# A helical minibinder against a ClpS-like protein

This site asks a binder to satisfy two kinds of chemistry at once. The target, a ClpS-like protein from Opisthokonta, presents aliphatic side chains on one pair of helices and a patch rich in lysines on another, so a 74-residue minibinder must cover nonpolar surface while accommodating charge. All structures and effects on binding described here come from computational prediction, not from laboratory measurement.

Target sequence: MATAAETSQSSTPVAPPPGPLPTPDAKIRRIVDDISGLSLLQAADLVTLLKSRLNIQEIAMPVASAGSAPAAAAAPADDAPAAEEKPKEKTMFNVQLVKFDPTQKPKIIKEVKVLNPTMSLIEAKKFVESAPKTLKENVTKEEAEKLKKLLEDLGATIALD

Starting binder: SNDEDVAETKNLMRRLARRAKNPEHRLIYLIFYEIIKVYKRWKRKGLVSEKEADEFIDLLLPMLDIVDILQKQN

Mutations are always in the binder. Each mutant is built on, and compared with, the template, meaning the best design up to that point.

## The faces of binder helices 2 and 3

The first mutant is Trp42Lys/Asp58Tyr/Leu59Val. Trp42, in helix 2, rests on target Ser39 and Leu40; in helix 3, Asp58 forms a salt bridge with target Lys110 and Leu59 contacts target Ala44 and Val47. The predicted verdict is improved binding, and this mutant becomes the template. Lys42 only grazes the target, Val59 keeps Ala44, and Tyr58 lies against target Pro106 and Lys107. Target Lys110 now pairs with binder Asp54 and packs against binder Ile57. Helix 3 may thus gain nonpolar contact without sacrificing a charge pair, although no single mutation can be credited.

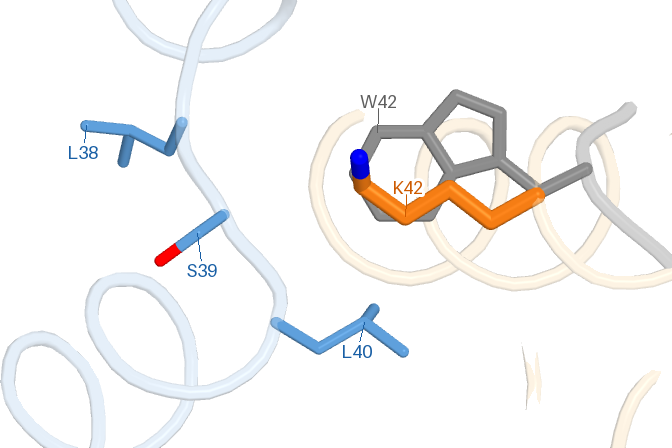
Trp42Lys beside target Leu38, Ser39 and Leu40, with the old side chain gray, the new one orange and target residues blue. Dashes in these pictures mark polar contacts in a single prediction; the text follows the consensus of the predictions, so the two can differ.

Next, Ile35Val/Asp68Ile is examined. Binder Ile35 contacts target Ala43 in the starting design, while Asp68 pairs with target Lys125 close to the like-charged Glu129. Predicted binding is greatly diminished. Val35 touches target Ile35, and Ile68 leans on target Lys125 and Lys126. Losing the salt bridge and shortening a nonpolar side chain may together outweigh any relief from repulsion.

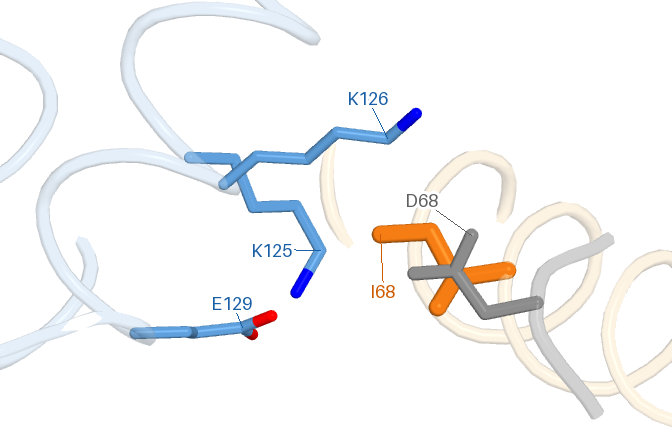
Asp68Ile with target Lys125, Lys126 and Glu129.

Leu30Ile/Val38Leu alters two helix 2 residues that contact target Leu21 and Ser36, respectively. Relative to the template, it strengthens the modelled association and is carried forward. Ile30 makes only marginal contact, but binder Leu38 reaches target Leu38 as well as Ser36, and binder Ile66 and Ile69 pick up target Ile56. The longer leucine plausibly covers more of the target's loop, though its effect is not isolated.

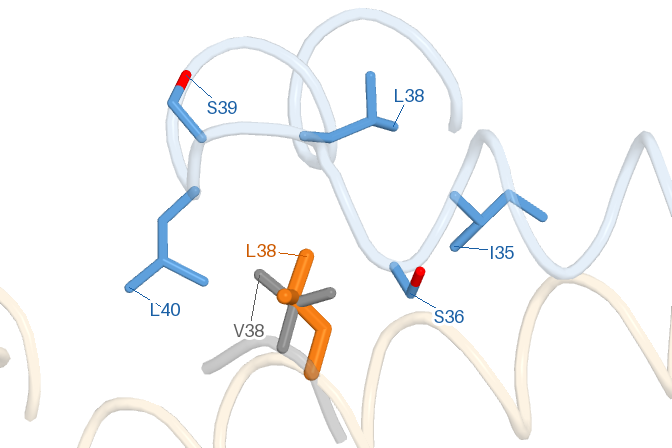
Val38Leu among target Ile35, Ser36, Leu38, Ser39 and Leu40.

In Arg18Asn/Phe32Tyr/Tyr33Trp, the outgoing Arg18 of helix 1 touches target Leu21, Phe32 sits on target Val47 and Leu50, and Tyr33 brushes target Gly19. The combination seems, in the prediction, to hurt binding. Asn18 and Trp33 find no stable partner, while Tyr32 keeps the phenylalanine's contacts. The cost may lie in the lost Leu21 contact or in placing a hydroxyl near aliphatic surface.

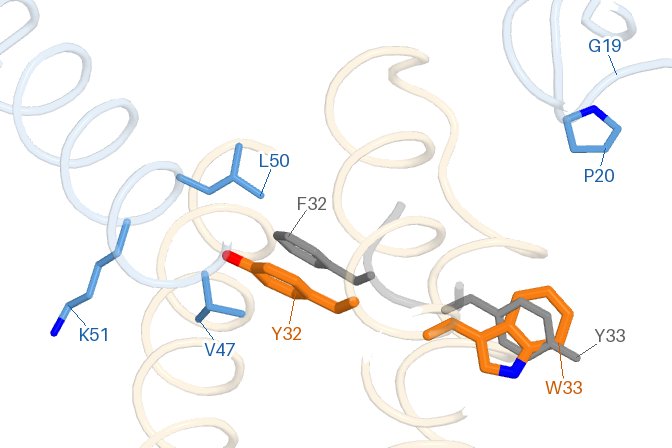
Phe32Tyr and Tyr33Trp with target Gly19, Pro20, Val47, Leu50 and Lys51.

## Around target Lys110 and the adjoining nonpolar surface

Asp5Glu/Ile57Asp/Tyr58Phe involves helices 1 and 3. Asp5 pairs with target Lys113 and hydrogen bonds to the backbone of target Leu121; Ile57 contacts target Lys110 and Leu121, and Tyr58 covers target Pro106 and Lys107. For this mutant, predicted affinity declines. Glu5 keeps the salt bridge but loses the hydrogen bond, Asp57 pairs with Lys110, and Phe58 retains the ring contacts. The added charge pair may not repay the lost hydrogen bond and the cost of a carboxylate against Leu121.

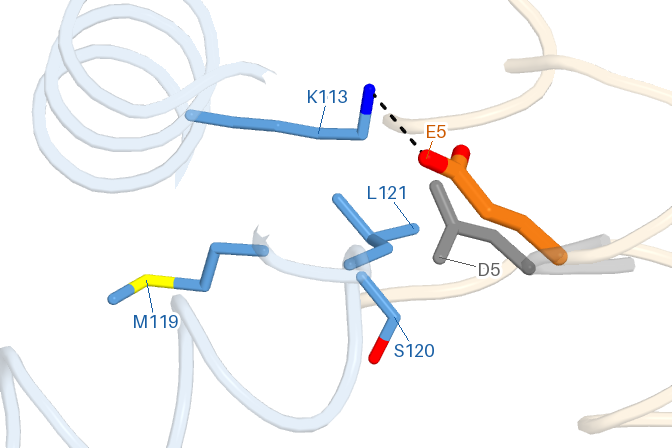
Asp5Glu with target Lys113, Met119, Ser120 and Leu121.

Ile31Val/Val59Met shortens binder Ile31, which contacts target Ile35, and lengthens Val59, which contacts target Ala44. The computed verdict is sharply reduced binding. Val31 keeps its partner and Met59 extends to target Val47, but binder Asp54 and Ile57 both release target Lys110, and Tyr58 leaves target Lys107. The longer residue at 59 may displace helix 3, while the smaller one at 31 may pack less fully.

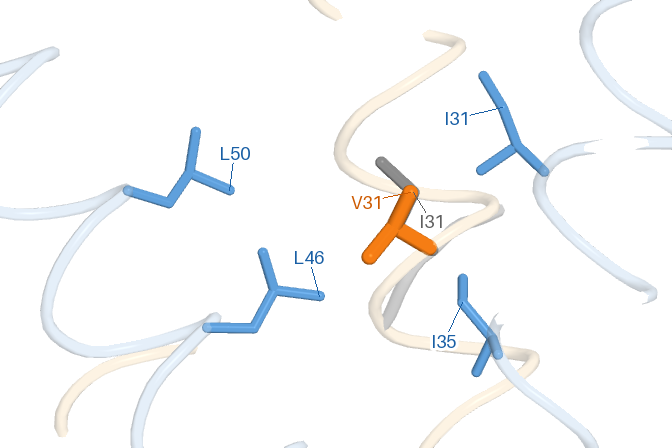
Ile31Val with target Ile31, Ile35, Leu46 and Leu50.

Here Ala17Ser/Tyr58Phe is examined, with Ala17 at the fringe of target Leu21 and Tyr58 on target Pro106 and Lys107. Predicted binding is essentially unaffected, and the template is retained. Ser17 has no lasting contact, and Phe58 keeps both partners. This suggests that the ring matters more than its hydroxyl, and that Tyr58Phe was not the main liability when combined with Asp5Glu/Ile57Asp.

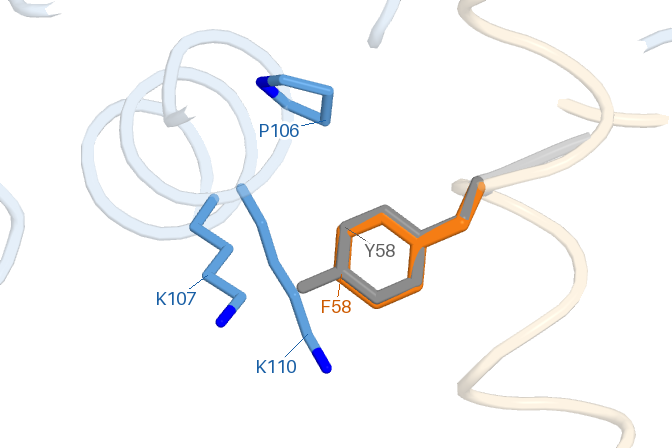
Tyr58Phe with target Pro106, Lys107 and Lys110.

Asp5Leu/Arg41Thr replaces two residues that hydrogen bond to the target's backbone: Asp5 at Leu121, alongside its salt bridge to Lys113, and Arg41 at Ser36. Relative to the template, the modelled association is much weaker. No reliable binding mode emerges, so new contacts cannot be assigned. Leucine cannot supply the aspartate's polar interactions and threonine lacks arginine's reach, so either loss could contribute.

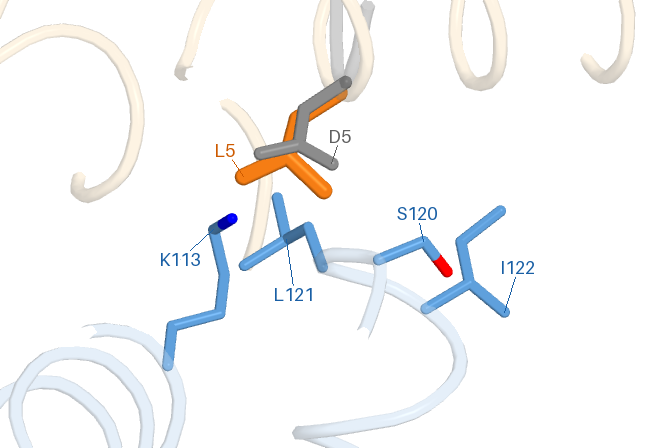
Asp5Leu, laid onto the earlier design's pose, with target Lys113, Ser120, Leu121 and Ile122.

Tyr58Asn/Val59Leu exchanges the ring on target Pro106 and Lys107 and the valine on target Ala44. The pair appears to hurt predicted binding. Asn58 hydrogen bonds to target Lys110 and Leu59 adds target Val47, but the ring contacts, the salt bridge from binder Asp54 and the packing of binder Ile57 all disappear. As with methionine, a longer residue at 59 accompanies a looser hold on Lys110, hinting that space there is limited.

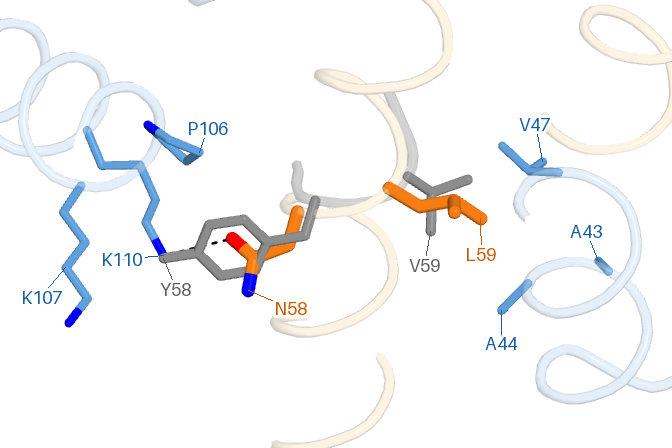
Val59Leu and Tyr58Asn with target Ala44, Val47, Pro106, Lys107 and Lys110.

Ile57Thr/Tyr58Asp makes more polar the pair that covers target Lys110 and Leu121 (Ile57) and target Pro106 and Lys107 (Tyr58). For this mutant, computed affinity falls. Thr57 retains only Leu121, and Asp58 pairs with Lys110 while binder Asp54 lets go of it. One salt bridge apparently just replaces another, leaving the lost packing uncompensated.

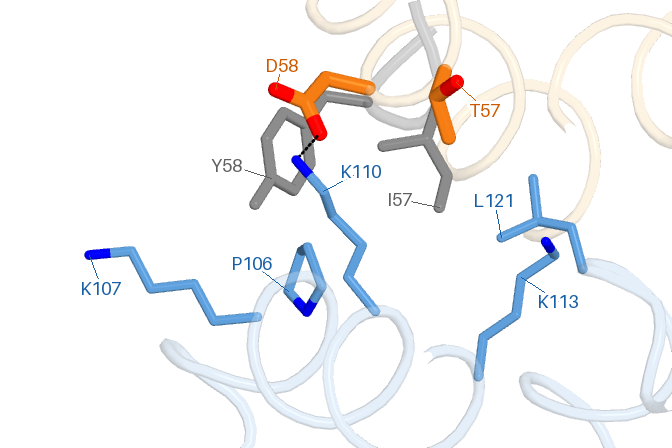
Ile57Thr and Tyr58Asp with target Pro106, Lys107, Lys110 and Leu121.

## The target's aliphatic helices

Phe32Leu/Glu34Tyr changes two helix 2 residues: Phe32, on target Val47 and Leu50, and Glu34, on target Val32 and Ile35. The predicted verdict is improved binding, making this the new template. Leu32 only skims its partners, whereas Tyr34 keeps both of the glutamate's, and binder Ile66 and Ile69 settle against target Leu54. An aromatic ring probably suits valine and isoleucine better than a carboxylate does, though the smaller residue at 32 may also help the helices seat.

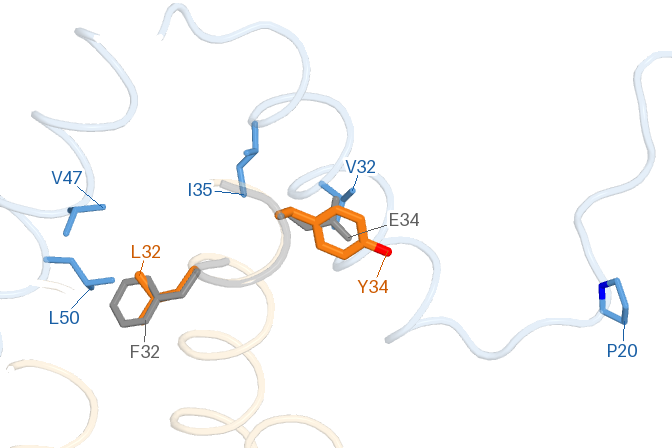
Glu34Tyr and Phe32Leu with target Pro20, Val32, Ile35, Val47 and Leu50.

Tyr39Val/Ile66Phe is examined next. Tyr39 contacts target Leu40, and Ile66, in helix 3, fits against target Leu50, Lys51 and Leu54. Modelled binding is strongly diminished. Val39 still reaches Leu40, but Phe66 misses Leu54, and binder Leu27 and Ile31 lose their packing on the target's Ile31/Ile35 face. The rigid ring may wedge the helices apart, although the shrinkage at 39 could share the blame.

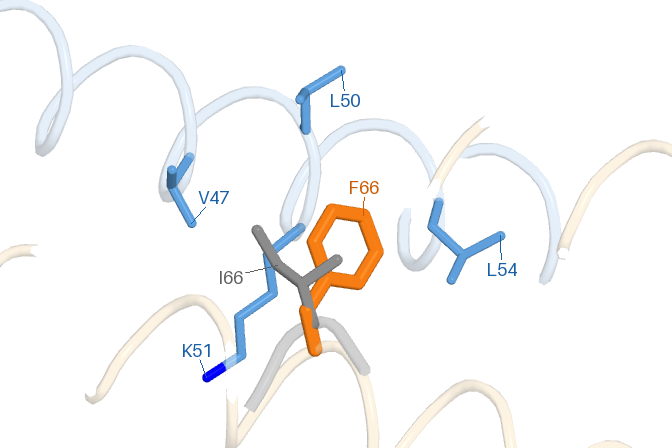
Ile66Phe with target Val47, Leu50, Lys51 and Leu54.

## The charged rim and the packing beside it

Asp5Glu/Leu61Ile/Asp68Glu is chemically conservative. Asp5 engages target Lys113 and the Leu121 backbone, Leu61 nestles among target Pro106, Ile109, Leu121 and Lys125, and Asp68 pairs with that same Lys125. Relative to the template, the predicted association weakens. Both glutamates keep their salt bridges, but Glu5 lacks the backbone hydrogen bond and Ile61 no longer reaches Lys125. Length and branching therefore seem to matter even when charge and polarity are preserved.

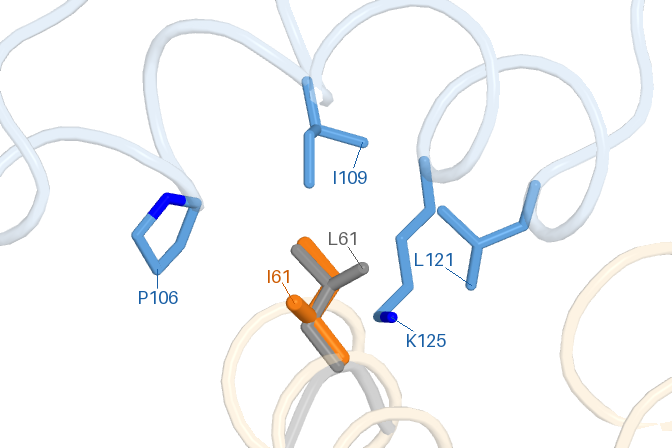
Leu61Ile with target Pro106, Ile109, Leu121 and Lys125.

Tyr58His/Leu61His/Gln73Asn replaces the residues on either side of target Pro106, together with Gln73, which lightly touches target Gln57. In the prediction it seems to hurt binding severely. The complex has no dependable pose from which to read contacts. Polar imidazoles are probably poor substitutes on this surface, particularly where Leu61 met target Ile109 and Leu121.

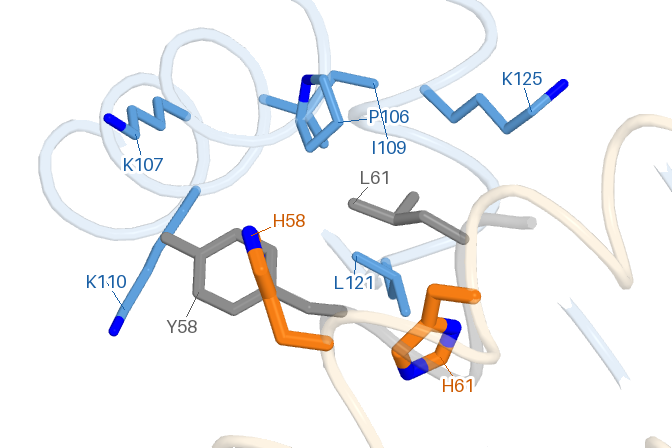
Leu61His and Tyr58His, laid onto the earlier design's pose, with target Pro106, Lys107, Ile109 and Leu121.

Asp5Trp/Ile66Trp/Leu70Phe puts aromatics in place of Asp5, the partner of target Lys113 and Leu121, and of Ile66 and Leu70, which both contact target Leu54. For this mutant, expected affinity drops steeply. The binder again cannot be placed with confidence. Loss of the polar interactions at 5 and crowding at 66 would both fit earlier mutants, but their contributions cannot be separated.

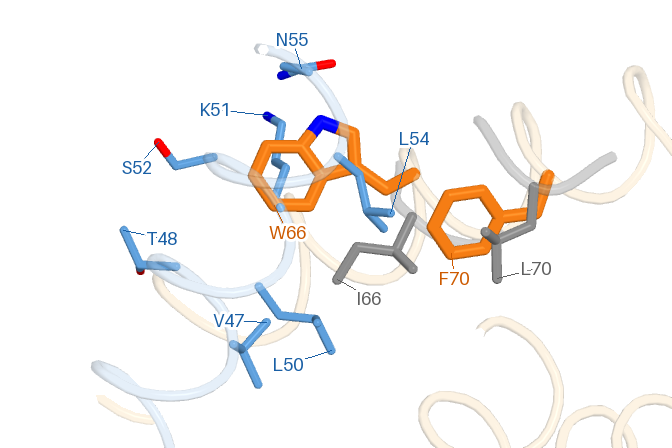
Ile66Trp and Leu70Phe, laid onto the earlier design's pose, with target Val47, Leu50, Lys51 and Leu54.

Asp5Glu/Asp65Glu lengthens two acids. Asp5 holds target Lys113 and the Leu121 backbone, and Asp65 bridges target Lys51, Lys105 and Lys125, near Glu129. The computed verdict is greatly reduced binding. Glu5 this time retains the hydrogen bond as well as the salt bridge, but Glu65 pairs only with Lys51, and binder Asp54 loses target Lys110. The likeliest explanation is that aspartate's shorter reach centres the charge within the lysine cluster.

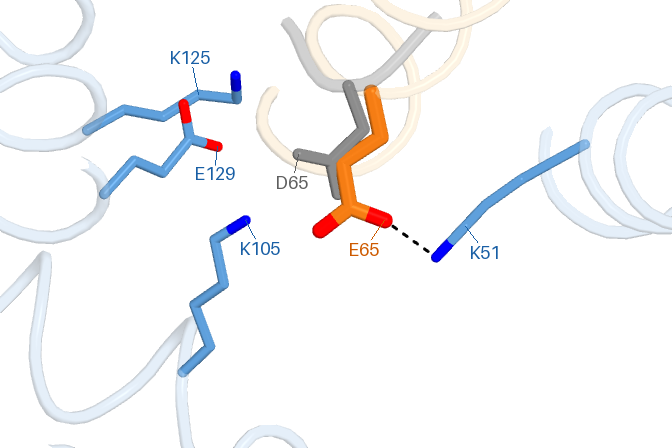
Asp65Glu with target Lys51, Lys105, Lys125 and Glu129.

Here Tyr34Glu/Val59Leu is examined, restoring the starting residues where Tyr34 covers target Val32 and Ile35 and Val59 meets target Ala44. Predicted binding is greatly diminished. Glu34 touches the same nonpolar partners and Leu59 adds target Val47, while binder Asp54 and Ile57 again disengage from target Lys110. The result fits a preference for an uncharged ring at 34 and a compact residue at 59, without apportioning the loss.

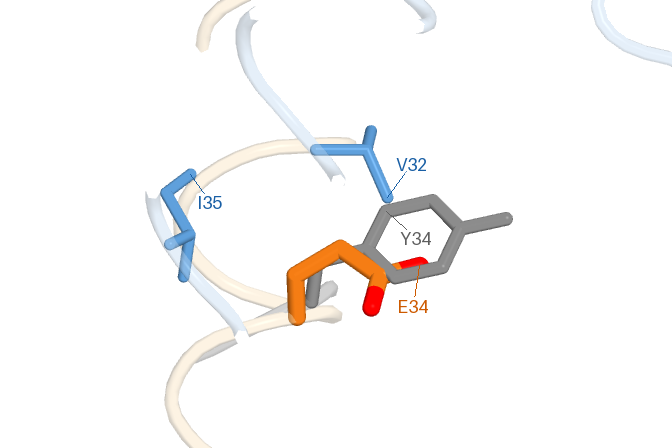
Tyr34Glu with target Val32 and Ile35.

## The assembled interface

The best design overall combines Trp42Lys/Asp58Tyr/Leu59Val, Leu30Ile/Val38Leu and Phe32Leu/Glu34Tyr. It is predicted to bind far better than the starting design, with a confidently modelled interface.

Final binder: SNDEDVAETKNLMRRLARRAKNPEHRLIYIILYYIIKLYKRKKRKGLVSEKEADEFIYVLLPMLDIVDILQKQN

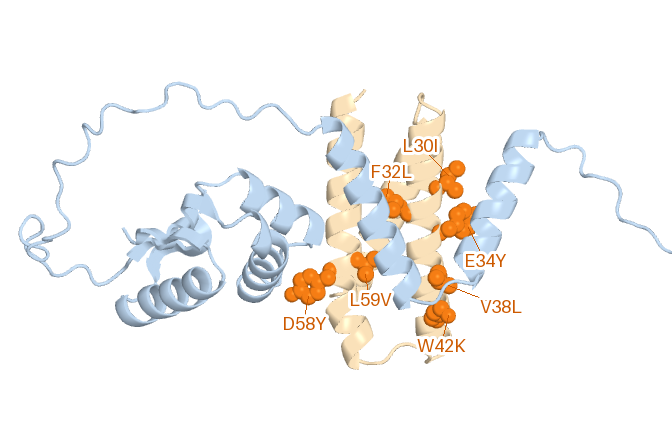
The final complex, with the target pale blue, the binder pale orange and side chains that differ from the start as orange spheres.

Because every mutant combines mutations, the preferences at individual positions are inferences. On the target's aliphatic helices, the predictions favor nonpolar side chains of matched size: binder Ile31 and Tyr34 over target Ile35, binder Ile35 against target Leu46 and Val47, binder Leu38 at the target's Leu38 loop, a compact Val59 at target Ala44, and Ile66 at target Leu50 and Leu54. On the lysine-rich side they favor binder Ile57 and Leu61 against target Leu121, with tyrosine or phenylalanine at 58 over target Pro106 and Lys107.

Around this packing, the predictions favor short, well-placed acids: binder Asp5 for target Lys113 and the Leu121 backbone, Asp54 for target Lys110, Asp65 for target Lys51, Lys105 and Lys125, and Asp68 also for Lys125. Binder Arg41 adds a hydrogen bond to the target's Ser36 backbone. They disfavor lengthening or removing the acids at 5, 65 and 68, placing small polar residues or histidine across 57, 58 and 61, enlarging 59, and introducing aromatic bulk at 66.